Interviewer: What surface does this binder cover?

Designer: A mostly helical patch on an ECF-subfamily sigma-24 subunit of RNA polymerase from Catenulispora. Leucines and aromatic side chains form its middle, with charged residues, many of them arginines, around the edge. The structures and binding effects discussed here all come from a model, and none is an experimental result.

Interviewer: The target sequence is MAHDTTERLRGFEEFVATRSQSLMRTAFLLVGTREGAEDLVQSALEKTFPRWSRVRRMDTPEAYVRRIVVNNAHAAWRSAKRLPTVELPGGSDSPALAAASVATAAGDHAEDVTLRDSLLRALDELPHGMRTIVVLRYWEELSVQEVAELRRCSAGTVKSQAARGLARLRELMTAEARSER

The starting design, a 66-residue minibinder, is MSRAEREERRKRRREIEMEMIKAFKKLLKAVERYERGEIDEDELDRAEEDYEAIARRLSEELRAVD

Computed backbone of the complex, before any changes:
């Protein structure tokens, strides 16, 4: 028992060390703040550890954990709607903080920072369901059917929400680029 | 792994992420042209397929850096 627990811990720690950056990227695209993304990923990893022996045998353990990240984001959004914390957006969790994080990297091009911030701001304007569908379809590369199953909606809904999401992102990012020229 | 190696991997990771964002913006430009009637649905589908191929390649490169 102790030996099996030690081996499971070691394998899980290696998974976390090698995959946490990817999971954080997905979570950040969903919630837009570093602290929120960290909470989503940590919670997903906590749910995964008791099942790690089974999860490590899957073809794509990272995909399993990423799906928990998505579900956690929606659970958090449902809770926030009932208990809104809208008093002051923009504290330490704002897109400006994400940009400051990038700015500490010193060597990044200013155009690249602006483009990344433009995408994050545009994603923040989408309804949560639409944002999730766009991230899953175009960042996670899930098929329409896979997204439909995960979101428990029809394939038609996934297609229409993805199309609307792309159109809205296009409007937001194009308008911003023109105003900054 | 040395500090220099970690910094180089971090830089490469950011470069790949930025390439994916740029590819996504290119897809959004195709959506704009479709909305204006400049391209048809088949052309938009091809732009989406092109994006998915690029995103798959970049995702594989990102996993290799992680």
């Amino acid at each position: 028992m102790a030996h099996d627990t030690t081996e499971r811990l070691r394998g899980f720690e290696e998974f976390v060390a090698t995959r946490s950056q990817s999971l954080m990227r997905t979570a950040f695209l969903l919630v837009g703040t570093r602290e929120g993304a960290e909470d989503l990923v940590q919670s997903a990893l906590e749910k995964t550890f008791p099942r790690w022996s089974r999860v490590r045998r899957m073809d794509t353990p990272e995909a399993y954990v990423r799906r928990i990240v998505v579900n956690n984001a929606h659970a958090a959004w449902r809770s926030a709607k009932r208990l809104p914390t809208v008093e002051l957006p923009g504290g330490s969790d704002s897109p400006a903080l994400a940009a400051a994080s990038v700015a500490t990297a010193a060597g990044d091009h200013a155009e690249d920072v602006t483009l990344r911030d433009s995408l994050l701001r545009a994603l923040d304007e989408l309804p949560h369901g639409m944002r999730t569908i766009v991230v899953l379809r175009y960042w996670e590369e899930l098929s329409v059917q896979e997204v439909a199953e995960l979101r428990r909606c029809s394939a038609g809904t996934v297609k229409s929400q993805a199309a609307r999401g792309l159109a809205r992102l296009r409007e937001l990012m194009t308008a911003e680029a023109r105003s900054e020229r | 792994m040395s500090r220099a190696e970690r910094e180089e991997r971090r830089k490469r990771r950011r470069e790949i992420e930025m390439e994916m964002i740029k590819a996504f913006k290119k897809l959004l430009k195709a959506v704009e042209r479709y909305e204006r009637g400049e391209i048809d649905e088949d052309e938009l589908d091809r732009a989406e397929e092109d994006y998915e191929a690029i995103a798959r390649r970049l995702s594989e490169e990102l996993r290799a850096v992680d």

Each variant is compared with the incumbent, the best design so far. What does Leu28→Asp do?

Designer: It is predicted to diminish binding sharply. The binder's Leu28, on helix 1, rests against the target's Leu166, Leu169 and Arg170. With aspartate, the model cannot place the binder reliably, probably because a short, charged side chain suits that greasy spot badly.

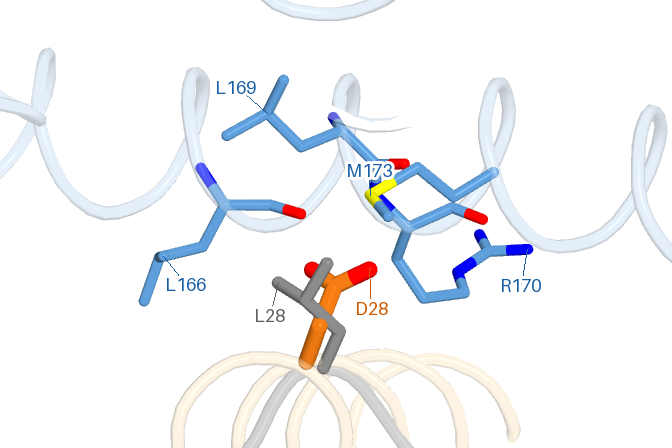
Leu28→Asp laid onto the earlier pose near target Leu166, Leu169 and Arg170, with the old side chain gray, the new one orange and target residues blue. Each close-up shows one of several predicted models, with close polar atoms joined by dashes; the text goes by what most predictions agree on, which may be fewer bonds.

Interviewer: And Leu28→Met?

Designer: This is also a much poorer predicted binder, with no dependable pose. Methionine is hydrophobic, so the site seems to need leucine's branched shape as well as its greasiness.

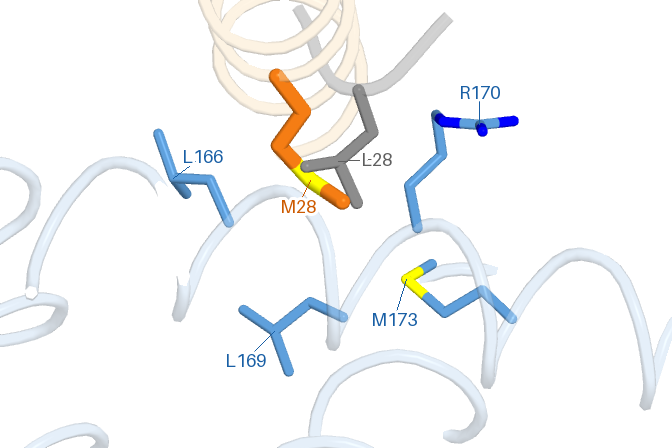
Leu28→Met beside target Leu166, Leu169, Arg170 and Met173.

Interviewer: What about Leu27→Trp?

Designer: Predicted binding falls steeply. The binder's Leu27 lies against the target's Tyr138 and Leu166. The variant's placement is uncertain, but tryptophan's double ring may simply be too large for that space.

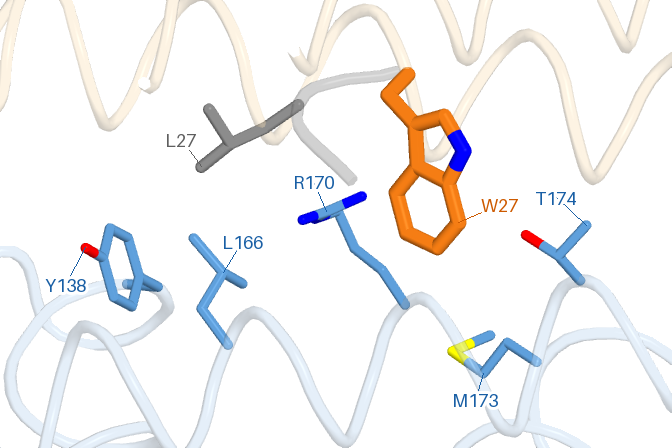
Leu27→Trp with target Tyr138, Leu166 and Arg170.

Interviewer: On helix 2, how does Arg56→Glu fare?

Designer: It is predicted to diminish binding greatly. The binder's Arg56 only grazes the target's Glu141, yet the variant has no trustworthy pose. Repulsion between the two glutamates is plausible, though so light a contact hardly explains the size of the loss.

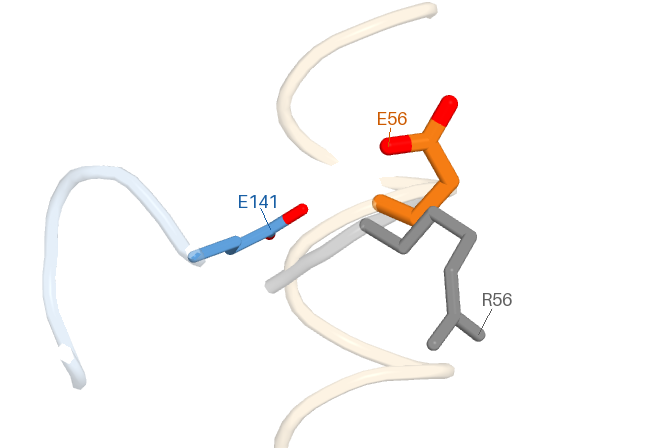
Arg56→Glu near target Glu141.

Interviewer: What happens with Glu17→Ala?

Designer: The variant is a far poorer predicted binder. Glu17, on the binder's helix 1, leans on the target's Arg25 and forms a salt bridge with it. Alanine has neither the reach nor the charge, and makes no lasting contact.

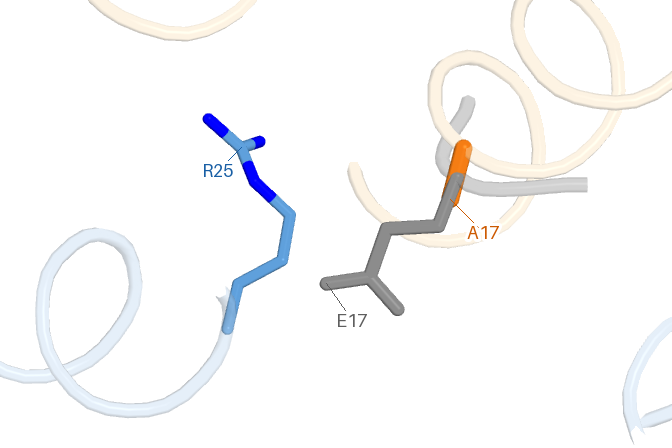
Glu17→Ala opposite target Arg25.

Interviewer: And Lys29→Glu?

Designer: That is predicted to boost binding, and the variant becomes the incumbent. Neither side chain at this helix 1 position touches the target consistently, so contacts don't explain the gain. Extra negative charge might suit the arginine-rich surface from a distance.

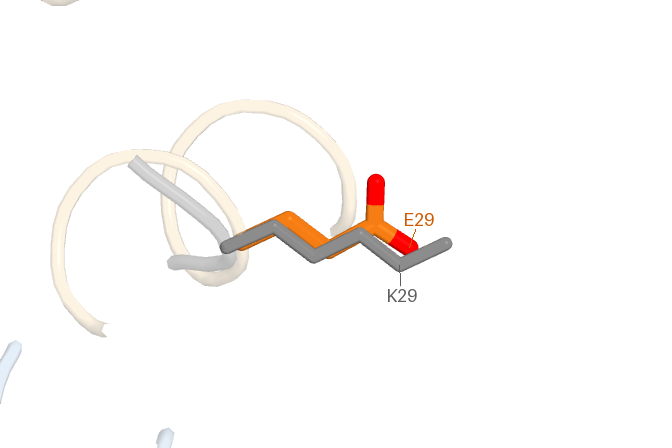
Lys29→Glu, with no target residue close enough to draw.

Interviewer: With Glu29 carried forward, what does Phe24→Leu do?

Designer: It makes a poorer predicted binder. The binder's Phe24 sits amid the target's Leu119, Tyr138, Trp139, Leu166 and Leu169, whereas leucine reaches only Leu119. Hydrogen bonds from the binder's Arg56 and Ser59 to target Glu141 also vanish. The ring appears to fill a pocket that leucine cannot.

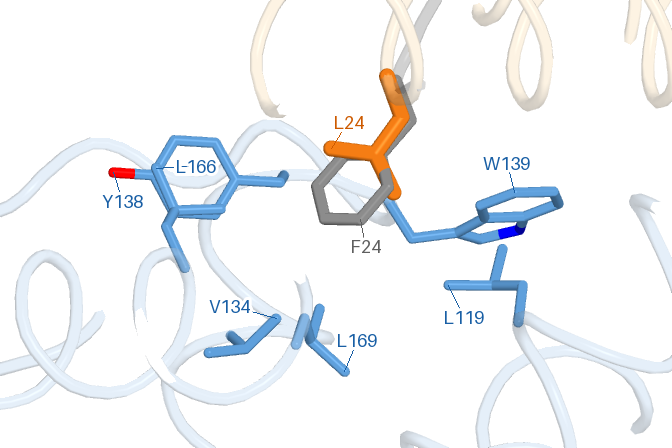
Phe24→Leu among target Leu119, Tyr138, Trp139, Leu166 and Leu169.

Interviewer: How about Leu28→Tyr?

Designer: Binding is predicted to diminish drastically. Leucine's fit against the target's Leu166, Leu169 and Arg170 again gives way to an unreliable pose. With charged, flexible and aromatic replacements all losing, I infer a site that is particular about shape.

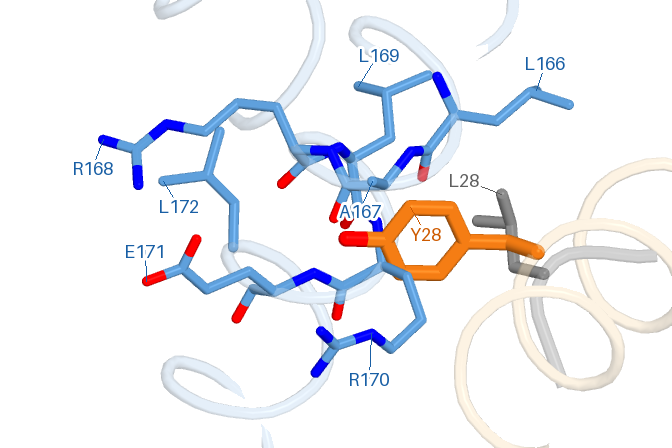
Leu28→Tyr laid onto the earlier pose, near target Leu166, Leu169 and Arg170.

Interviewer: And Glu17→Arg?

Designer: It is a much poorer predicted binder. The new arginine still touches the target's Arg25, but like charges now face each other. The binder's Leu62 and Asp66 lose their hold on Arg25, and Asp66 leaves target Gln21, although binder Arg14 gains a salt bridge to target Asp108. Together with the alanine result, this suggests that position 17 needs its negative charge.

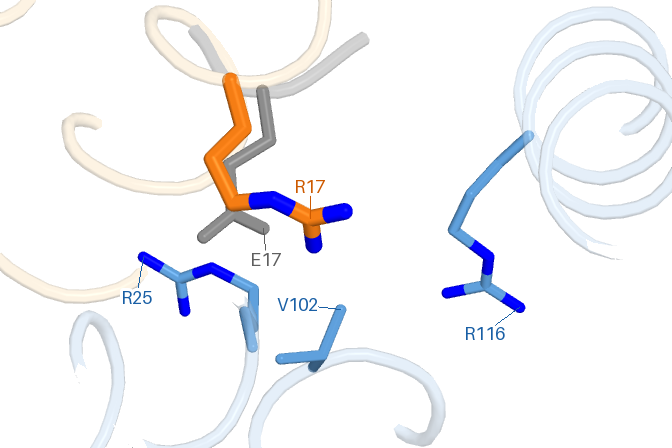
Glu17→Arg with target Arg25, Val102 and Arg116.

Interviewer: What does Ala55→Phe do?

Designer: The mutation is predicted to diminish binding. Ala55, on the binder's helix 2, touches the target's Glu141. Phenylalanine keeps that contact and adds target Trp139, but the binder loses Glu17's pairing with Arg25 and Arg56's hydrogen bond to Glu141. The bulky ring may nudge the binder out of position.

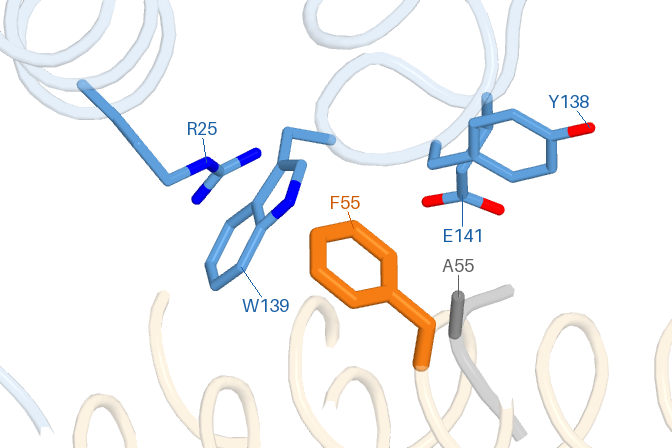
Ala55→Phe near target Arg25, Trp139 and Glu141.

Interviewer: And Met18→His?

Designer: That gives a poorer predicted binder. Both side chains lie against the target's Asp112, but with histidine, binder Lys22 loses its salt bridge to Asp112 and binder Ile21 parts from target Trp139. A stiff ring perhaps fits this stretch of helix 1 less easily than flexible methionine.

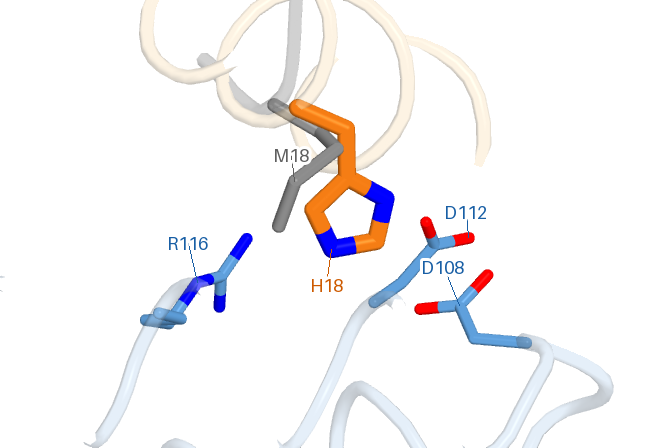
Met18→His beside target Asp108, Asp112 and Arg116.

Interviewer: What about Lys22→Arg?

Designer: Predicted binding is essentially unchanged, so the incumbent stays. Either side chain forms a salt bridge with the target's Asp112, and either positive group seems to serve.

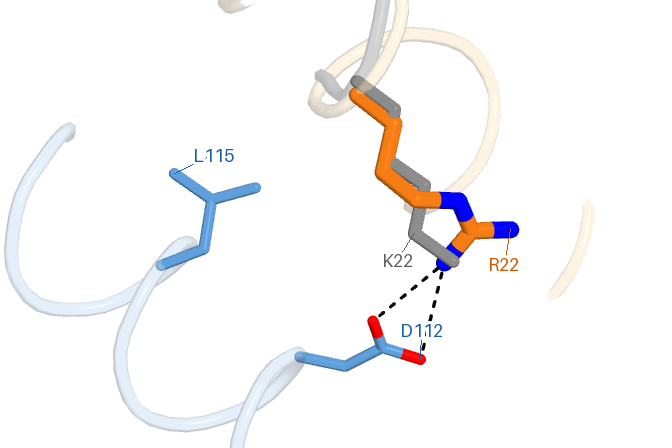
Lys22→Arg with target Asp112 and Leu115.

Interviewer: How does Tyr51→Phe fare?

Designer: It is predicted to diminish binding severely. Tyr51, on the binder's helix 2, rests on the target's Tyr138 and hydrogen-bonds to its backbone. Phenylalanine keeps the packing but cannot make the bond. Farther away, binder Leu62 leaves target Arg25, and binder Arg63 moves away from target Arg19. Since only a hydroxyl is removed, its bond probably helps set the helix's position.

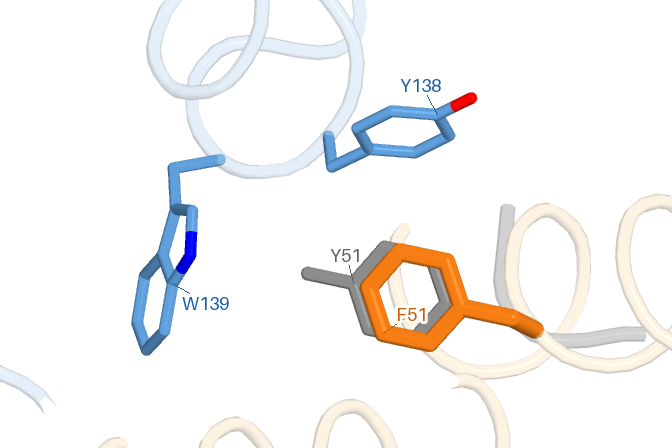
Tyr51→Phe beside target Tyr138 and Trp139.

Interviewer: And Leu62→Glu?

Designer: The variant is a poorer predicted binder. The binder's Leu62 lies against the target's Arg25, and glutamate turns that contact into a salt bridge. However, binder Glu17 switches from Arg25 to target Arg116, and binder Asp66 loses touch with target Gln21. The new pair seems to displace a more useful one.

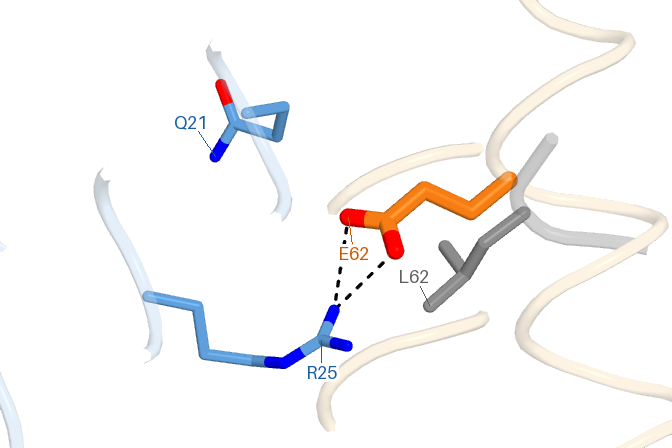
Leu62→Glu near target Gln21 and Arg25.

Interviewer: What comes of Glu48→Ala?

Designer: Binding is predicted to diminish. In the incumbent, Glu48 on helix 2 hydrogen-bonds to the target's Tyr138. Alanine has no polar group to offer and makes no persistent contact, which likely accounts for the loss.

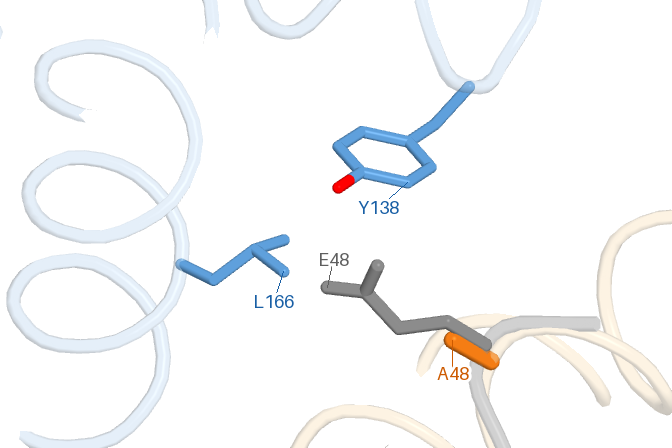
Glu48→Ala with target Tyr138 and Leu166.

Interviewer: What about Arg13→Gln?

Designer: It is a better predicted binder and takes over as the incumbent. Arg13, on the binder's helix 1, only brushes the target's Gln21 and Arg25. Glutamine hydrogen-bonds to Gln21, and binder Arg14 gains a contact with target Ala105. Both the new bond and the removal of a positive charge near Arg25 may help.

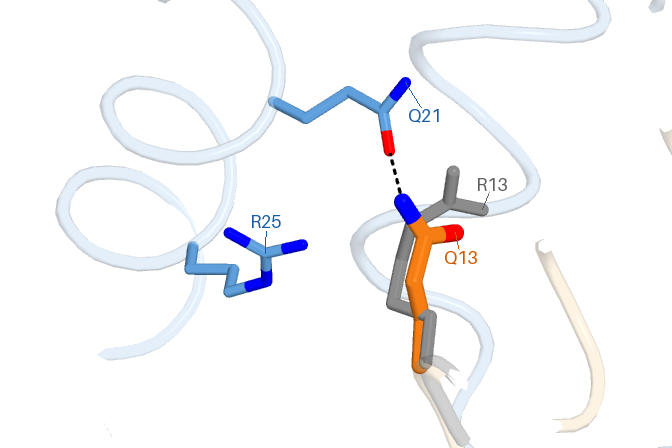
Arg13→Gln beside target Gln21 and Arg25.

Interviewer: With Glu29 and Gln13 in place, what does Glu52→Leu do?

Designer: It is predicted to boost binding, so it is kept too. Glu52, on the binder's helix 2, forms a salt bridge with the target's Arg137. Leucine instead nestles against the target's Arg137, Tyr138 and Glu141, while binder Arg56 loses its hydrogen bond to Glu141. Broader packing apparently outweighs the lost polar contacts, and removing an acid near Glu141 may contribute.

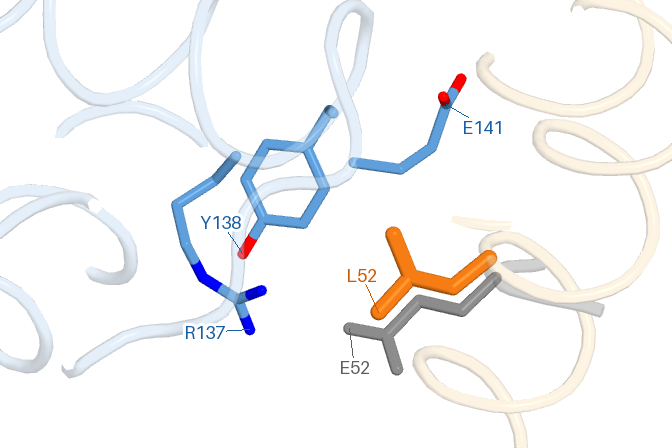
Glu52→Leu among target Arg137, Tyr138 and Glu141.

Interviewer: Which design is best overall?

Designer: The one with Arg13→Gln + Lys29→Glu + Glu52→Leu. It is a far better predicted binder than the starting design, and its interface is modelled with confidence. Its sequence is MSRAEREERRKRQREIEMEMIKAFKKLLEAVERYERGEIDEDELDRAEEDYLAIARRLSEELRAVD

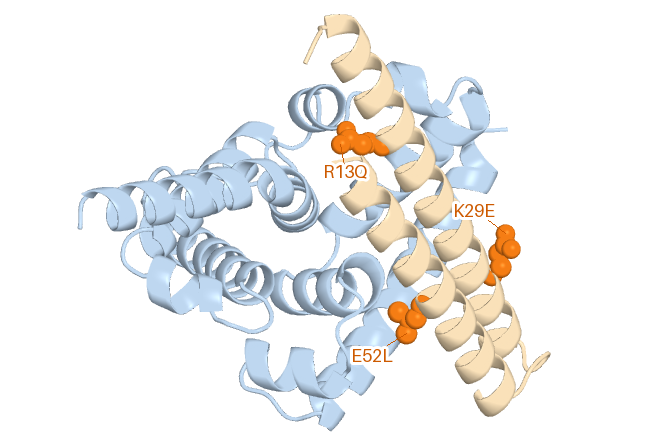
The whole final complex, with the target pale blue, the binder pale orange and the side chains that differ from the start as orange spheres.

Interviewer: So what does this target want from a binder?

Designer: The predictions favor a closely fitted hydrophobic core on the binder's helix 1: phenylalanine at 24 and leucines at 27 and 28, covering the target's surface around Tyr138 and Leu166. On helix 2, they favor Tyr51 and Glu48 hydrogen-bonding to target Tyr138, leucine at 52 and a small residue at 55.

At the binder's edges, they favor glutamate at 17 facing target Arg25, glutamine at 13 facing target Gln21, and lysine or arginine at 22 facing target Asp112. Met18, Glu29, Arg56 and Leu62 are also preferred to the alternatives tried.

They argue against reshaping the core, adding bulk at 55, or bringing like charges close to the target's Arg25 or Glu141. A new contact can also be a poor trade when it displaces an existing one, such as the salt bridge between binder Glu17 and target Arg25.